Side-chain swaps in a minibinder for a COQ10 START domain protein

The target was a coenzyme Q-binding protein COQ10 START domain-containing protein from Bilateria, possibly a single domain of it, with the sequence: MKLAQRAALGYMGGATRTLMRYSMNQMFDVVSEVEHYHKFVPYCKKSQVTSRRPGFLKADLVVGFPPVVESYTSSVTLARPHLVRAVCTEGKLFNHLLTIWKFSPGIHGQPDTCTLDFSVSFEFRSMIHSQMAHVFFSDAVRKNVNSFLVEAQRRYGKESILARRPQIVETS

The starting design was a 66-residue minibinder: MMSEEEIKRAVRRVKRAGGADADEQLLQIFLRALRERREARRRRGDEDDLDEDPELFFYFISLLRE

Predicted starting complex, target first:
């Protein structure tokens, strides 16, 4: 489905692929530790893990631009060190939000690198929400991924070879 | 430039009318407000955030939910 058709049907999505100068486990830790998102994820004001079991967690998130904020619950599937998959079904802006983070080897023979594949899809409540989101978040996927890179830099130190900006693979 | 109160009144008017093109009318109010705020930022010489206006975005979302 072409990007314009998806927006008219109330959907938006995007994907990036980024080479990281951090190991798969390092990036998995940054992405899977949802309790820290409020410190670095754009517009995230609260992030609290409410239950955790092997391979799964639930978290309550508050996002927005105060005084206008929205709360929702994210159900997260984890497969260390390869996958973090999050589903939200109760947002005021959207009926359904899916994010998928995949980690694979980066540069051959360099285990301190990885390839990060990120994708996101929204099912918006209405066409106007979709159209506003397309106008407002024209590069939101890239900016979101960059916030995790900045957090990795804070935790693990600067890369000697800086990752290029996340490459957009698909947006809709 | 539309004030927050003017935006609120315009949104409420369209929502009360409830016509088949209400969503398009709401979008045009948003786009007008966005353009005016971008122009005001440009006149001040503030070129950061030209494509991003989270305050307007979330305010408008709150009005749609009333």
């Amino acid at each position: 489905m072409k990007l314009a058709q998806r927006a008219a049907l109330g959907y938006m999505g995007g994907a990036t692929r980024t080479l990281m100068r951090y190991s798969m486990n390092q990036m998995f830790d940054v992405v899977s530790e949802v309790e820290h998102y409020h410190k670095f994820v754009p517009y995230c004001k609260k992030s609290q893990v409410t239950s955790r079991r092997p391979g799964f967690l639930k978290a309550d998130l508050v996002v927005g631009f105060p005084p206008v904020v929205e709360s929702y619950t994210s159900s997260v599937t984890l497969a260390r060190p390869h996958l973090v998959r999050a589903v939200c079904t109760e947002g005021k802006l959207f009926n359904h939000l899916l994010t998928i983070w995949k980690f694979s080897p980066g540069i051959h023979g360099q285990p301190d690198t990885c390839t990060l594949d990120f994708s996101v899809s929204f099912e918006f409540r209405s066409m106007i929400h979709s159209q506003m989101a397309h106008v407002f978040f024209s590069d939101a996927v890239r900016k979101n991924v960059n916030s995790f890179l900045v957090e990795a830099q804070r935790r693990y130190g600067k890369e000697s070879i800086l990752a290029r900006r996340p490459q957009i693979v698909e947006t809709s | 430039m539309m004030s927050e109160e003017e935006i609120k009144r315009a949104v409420r008017r369209v929502k009360r009318a409830g016509g088949a093109d209400a969503d398009e009318q709401l979008l045009q109010i948003f786009l007008r407000a966005l353009r005016e705020r971008r122009e005001a930022r440009r006149r001040r010489g503030d070129e950061d955030d030209l494509d991003e206006d989270p305050e307007l975005f979330f305010y408008f979302i709150s009005l749609l939910r009333e």

The site on the target combined helical residues, including Ile128, Met132, Val135, Phe136 and Lys143, with strand residues such as Phe65, Val68 and Glu70 and loop residues such as Tyr43 and Leu93. The binder met this largely hydrophobic surface with its second and third helices. All structures and binding outcomes here were predicted from models, not measured.

The first variant, E52Y in the binder's third helix, was predicted to strengthen binding. Glu52 had formed a hydrogen bond with the target's Tyr43 and a salt bridge with Lys143. The tyrosine instead packed against those residues and against Asp139 and Ala140. Broader packing, and the removal of a negative charge near Asp139, may have outweighed the lost polar bonds. This became the best design so far.

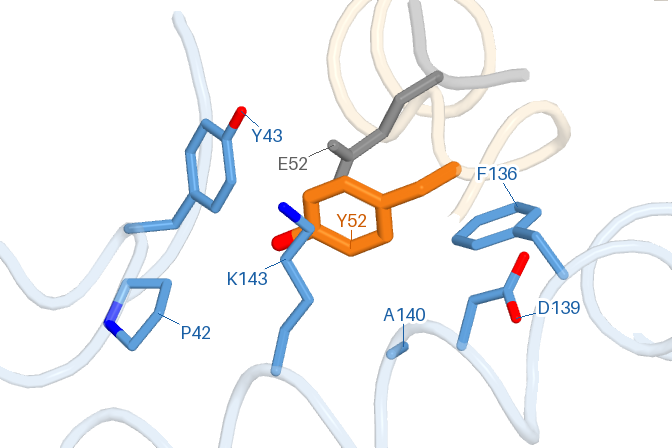
E52Y, with the old side chain in gray, the new one in orange and target residues, including Tyr43, Asp139, Ala140 and Lys143, in blue. Only one of the repeated predictions is pictured each time, with dashes for its possible hydrogen bonds; some don't hold up in repeat predictions, and the text doesn't count them.

With F30V, in the second helix, computed binding went down sharply. The binder's Phe30 had rested on the target's Met132, and with valine there the model could not place the binder reliably. The short side chain probably could not fill the space left by the ring.

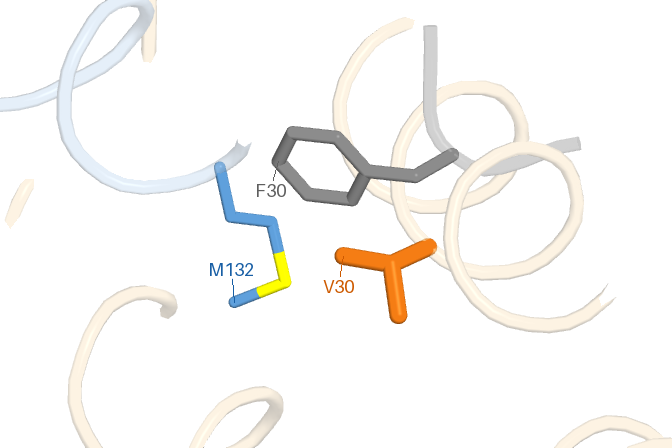
F30V beside the target's Met132.

F60W, in the third helix, was predicted to weaken binding greatly. The binder's Phe60 also lay against the target's Met132, and this variant likewise had no dependable docked structure. Tryptophan kept the aromatic character, so its larger ring may simply not have fitted.

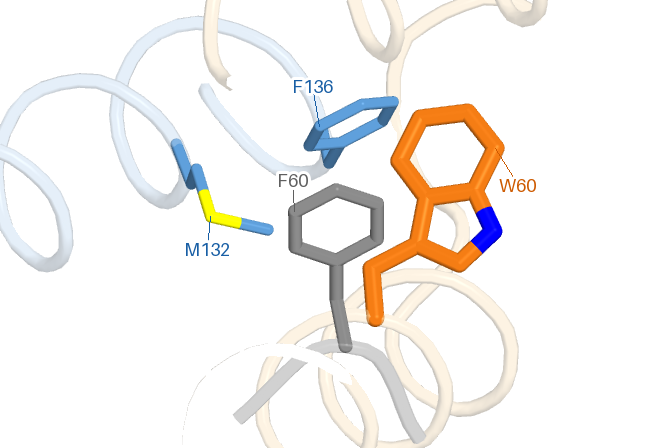
F60W with the target's Met132 and Phe136.

Computed binding went up with P54I. In the best design so far, the third helix's Pro54 touched only the target's Tyr43, whereas isoleucine also reached Phe65 and Phe136. The binder's Leu50 gained packing on Phe136, Asp139 and Ala140, and its Asp49 no longer sat close to the like-charged Asp139, though its Asp48 lost a salt bridge to the target's Arg165. Isoleucine plausibly filled the aromatic patch better and, unlike proline, supplied a backbone NH to the helix. The swap was carried forward with E52Y.

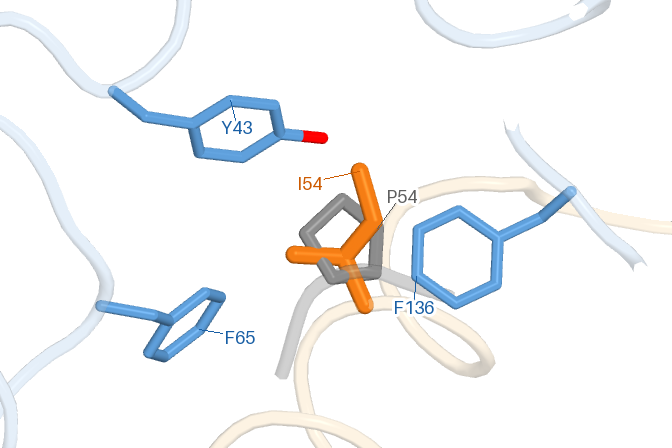
P54I among the target's Tyr43, Phe65 and Phe136.

L50M, in the same helix, was predicted to weaken binding. Methionine touched the same target residues as leucine: Phe136, Asp139, Ala140 and Lys143. The contacts did not explain the decline, though a longer, more flexible chain may cost more to hold in place.

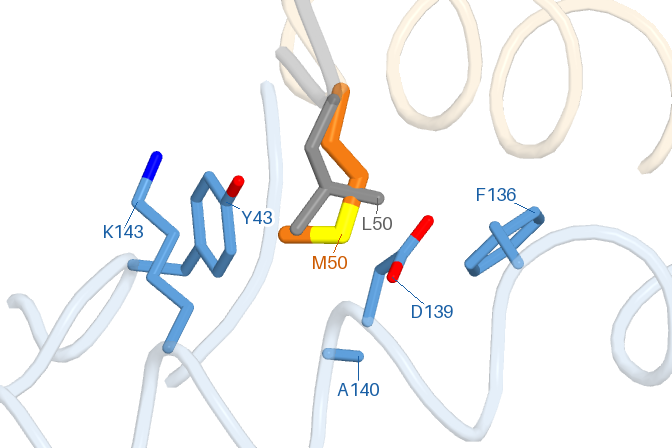
L50M with the target's Phe136, Asp139, Ala140 and Lys143.

Computed binding went down with R65Y, near the end of the third helix. The binder's Arg65 had made a salt bridge with the target's Glu70 and leaned on Lys92. Tyrosine gave up both to pack against His129 and hydrogen-bond to it. A rigid ring may have been an awkward fit at this polar edge.

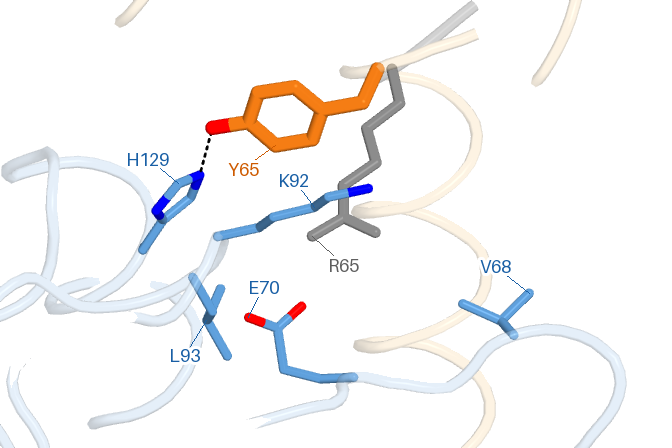
R65Y with the target's Glu70, Lys92 and His129.

The swap F58H was predicted to weaken binding. Like the phenylalanine it replaced in the third helix, histidine lay against the target's Gly64, Phe65 and Val68, although the binder's Arg65 lost touch with Lys92. A smaller, more polar ring probably gained less from covering this nonpolar strand surface.

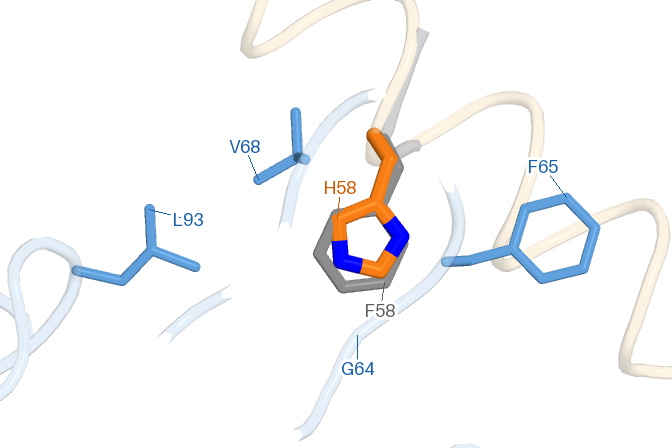
F58H against the target's Gly64, Phe65 and Val68.

L64F left computed binding about the same. Leu64, late in the third helix, had packed on the target's Ile128, and phenylalanine added Met132. Elsewhere the binder's Ser62 met Pro67 while its Arg65 left Lys92. The extra contact brought no clear benefit, and leucine stayed.

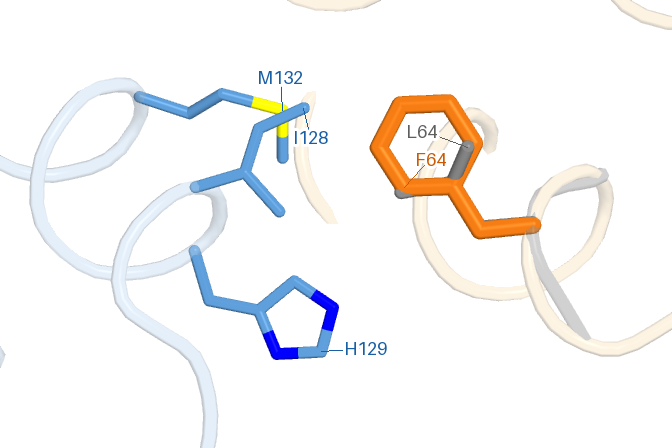
L64F near the target's Ile128 and Met132.

For I61M, computed binding went down. The third helix's Ile61 had nestled among the target's Val68, Leu93, His129 and Met132. Methionine kept only His129 and reached toward the charged Glu70, while the binder's Phe57 picked up His129 and its Arg65 lost Lys92. The unbranched chain seemed to leave a hydrophobic hollow poorly filled.

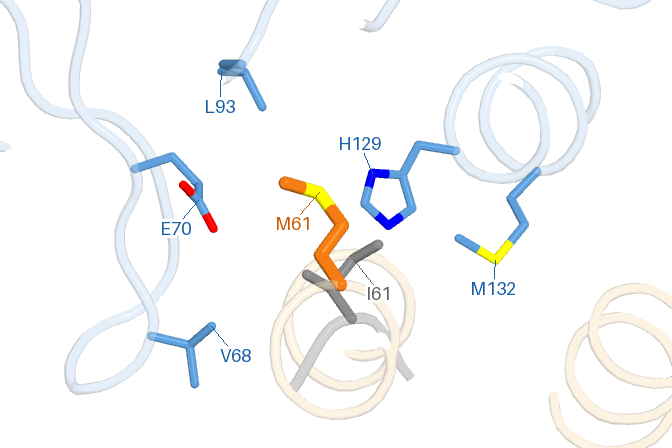
I61M with the target's Val68, Glu70, Leu93, His129 and Met132.

I61V, at the same position, made little predicted difference. Valine lost the target's His129 and Met132 but held on to Val68 and Leu93. Set beside methionine, it suggested that a branched side chain seated in the hollow mattered more than reach. Isoleucine was retained.

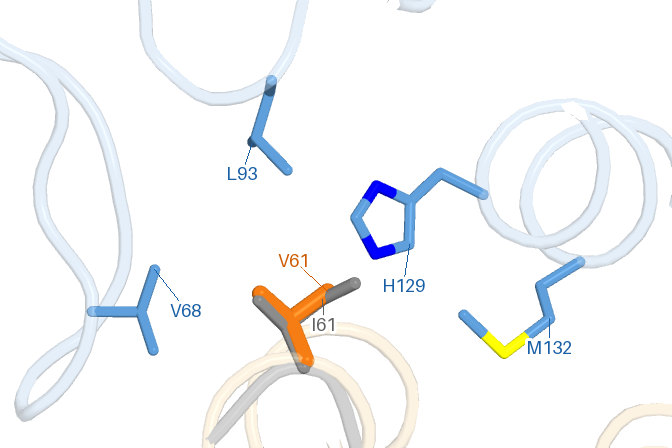
I61V with the target's Val68, Leu93, His129 and Met132.

Computed binding went down steeply with F30Q. Once the binder's phenylalanine on the target's Met132 gave way to glutamine, no trustworthy arrangement of the complex emerged. Neither a small hydrophobic residue nor a longer polar one had substituted for Phe30, which pointed to a need for a large nonpolar surface.

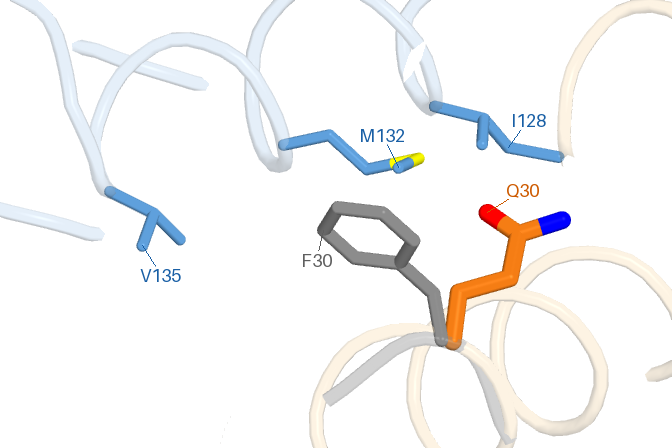
F30Q with the target's Ile128, Met132 and Val135.

E55Q was predicted to leave binding essentially unchanged. Glutamine packed on the target's Phe65 as the third helix's Glu55 had, and the binder's Arg65 slipped off Lys92. The two side chains have nearly the same shape, so the charge apparently mattered little here. Glutamate stayed.

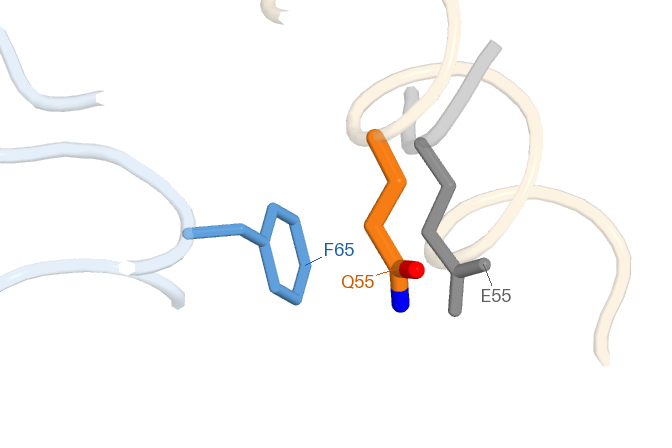
E55Q beside the target's Phe65.

With A10E, computed binding held roughly steady. The position lay in the binder's first helix, where neither alanine nor glutamate made lasting contact with the target. The added charge was tolerated but not kept.

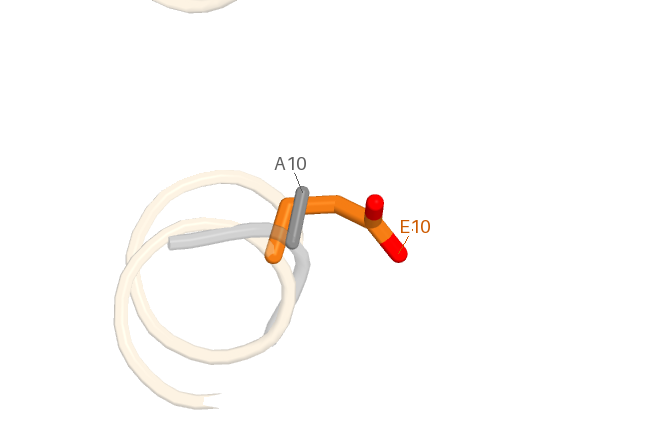
A10E, with no target residue close enough to be drawn.

L34D had no clear effect on predicted binding and was not adopted. Leu34, in the second helix, had packed against the target's Val135, which aspartate only grazed. That a charged residue could replace it suggested a peripheral contact.

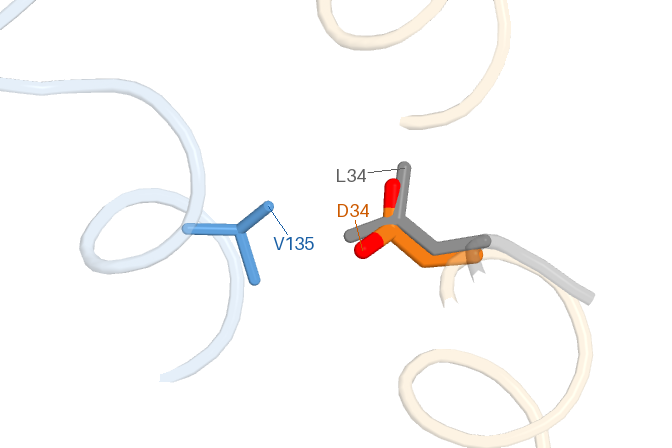
L34D near the target's Val135.

L27G, in the same helix, was predicted to weaken binding. The binder's Leu27 had covered the target's Gln131 and Met132, whereas glycine merely brushed Ile128 and Gln131. Removing the side chain took away that packing, and glycine's flexibility may also have loosened the helix.

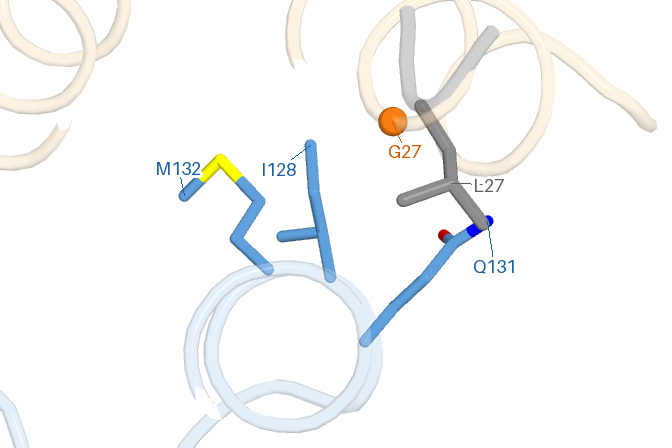
L27G with the target's Ile128, Gln131 and Met132.

Computed binding went down markedly with L50W. Tryptophan lost the binder's leucine contacts with the target's Phe136, Asp139 and Ala140, kept Lys143, and lay against Pro42 and Tyr43. It was probably too bulky for the spot on the target helix and was displaced toward the loop.

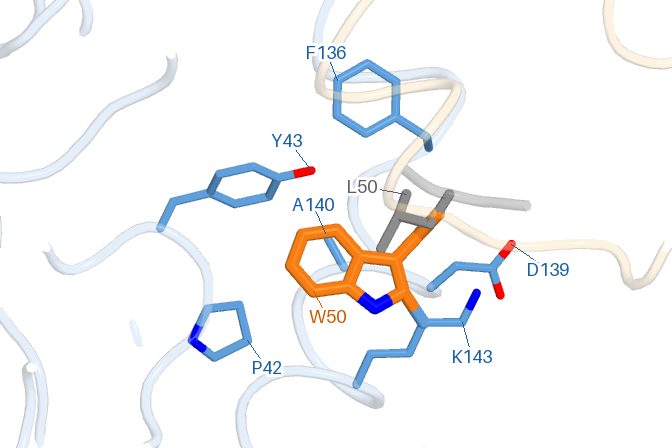
L50W with the target's Pro42, Tyr43, Phe136, Asp139, Ala140 and Lys143.

R65Q left predicted binding much as it was. Glutamine gave up the target's Glu70 and Lys92 and only skimmed Val68 and Leu93, while the binder's Phe57 gained Phe124. The salt bridge thus appeared dispensable, and its loss alone was unlikely to explain the earlier result with tyrosine. Arginine remained.

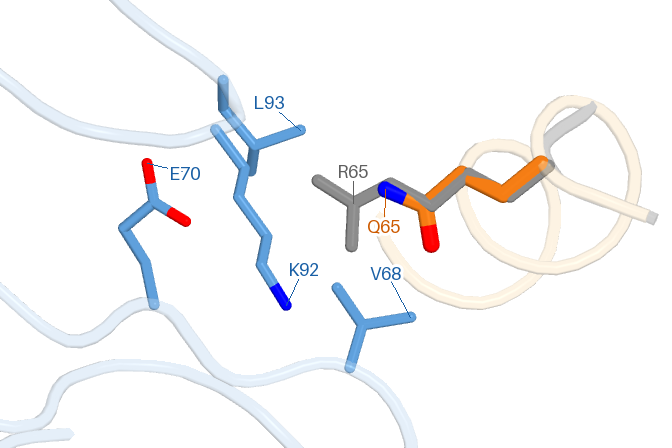
R65Q with the target's Val68, Glu70, Leu93 and Lys92.

L50V was predicted to strengthen binding. Valine kept leucine's contacts with the target's Phe136, Asp139, Ala140 and Lys143. Nearby, the binder's Asp51 came to pack on Lys143 and its Glu55 packed on and hydrogen-bonded to Tyr43, while its Arg65 lost Lys92. The compact side chain may have let this end of the helix settle closer, consistent with the poorer results for methionine and tryptophan. It became the best design so far.

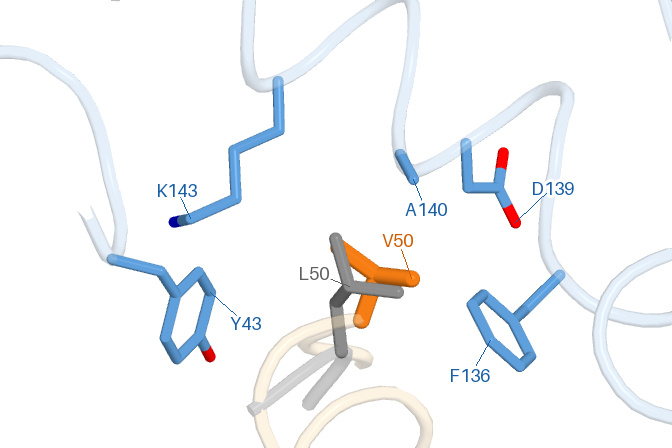
L50V with the target's Tyr43, Phe136, Asp139, Ala140 and Lys143.

The best design overall was therefore L50V/E52Y/P54I, with a confidently modelled interface and far stronger predicted binding than the start. Its sequence was: MMSEEEIKRAVRRVKRAGGADADEQLLQIFLRALRERREARRRRGDEDDVDYDIELFFYFISLLRE

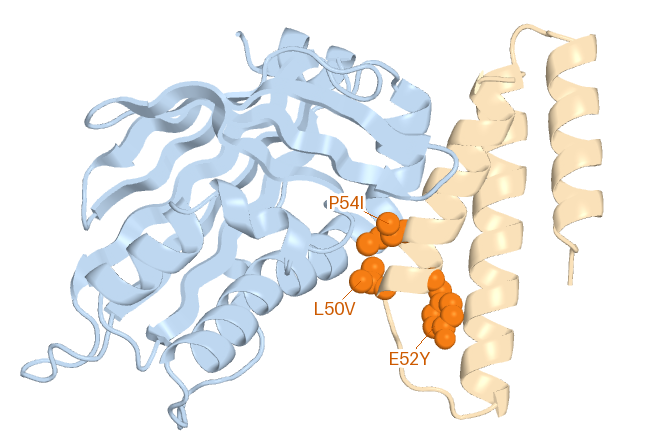
The final complex, with the target in pale blue, the binder in pale orange and the side chains that differ from the start as orange spheres.

The predictions favored a hydrophobic core around the target's Met132, covered by the binder's Leu27, Phe30, Phe57 and Phe60. Positions 30 and 60 were the least forgiving, and phenylalanine was best at both, though Phe57 was never tested. The target's strand surface around Phe65 and Val68 favored a nonpolar ring at binder position 58 and a branched isoleucine or valine at 61.

The gains all came early in the third helix, facing the target's Tyr43, Phe136 and Lys143. There the predictions favored a compact valine at 50, isoleucine over proline at 54 and tyrosine over glutamate at 52, although Tyr52 made no steady target contact in the final model. Binder positions 10, 34, 55 and 64 tolerated the swaps tried, and 65 accepted glutamine. The models argued against long or bulky residues at 50, methionine at 61, tyrosine at 65, glycine at 27, tryptophan at 60, and smaller or more polar replacements for the rings at 30 and 58.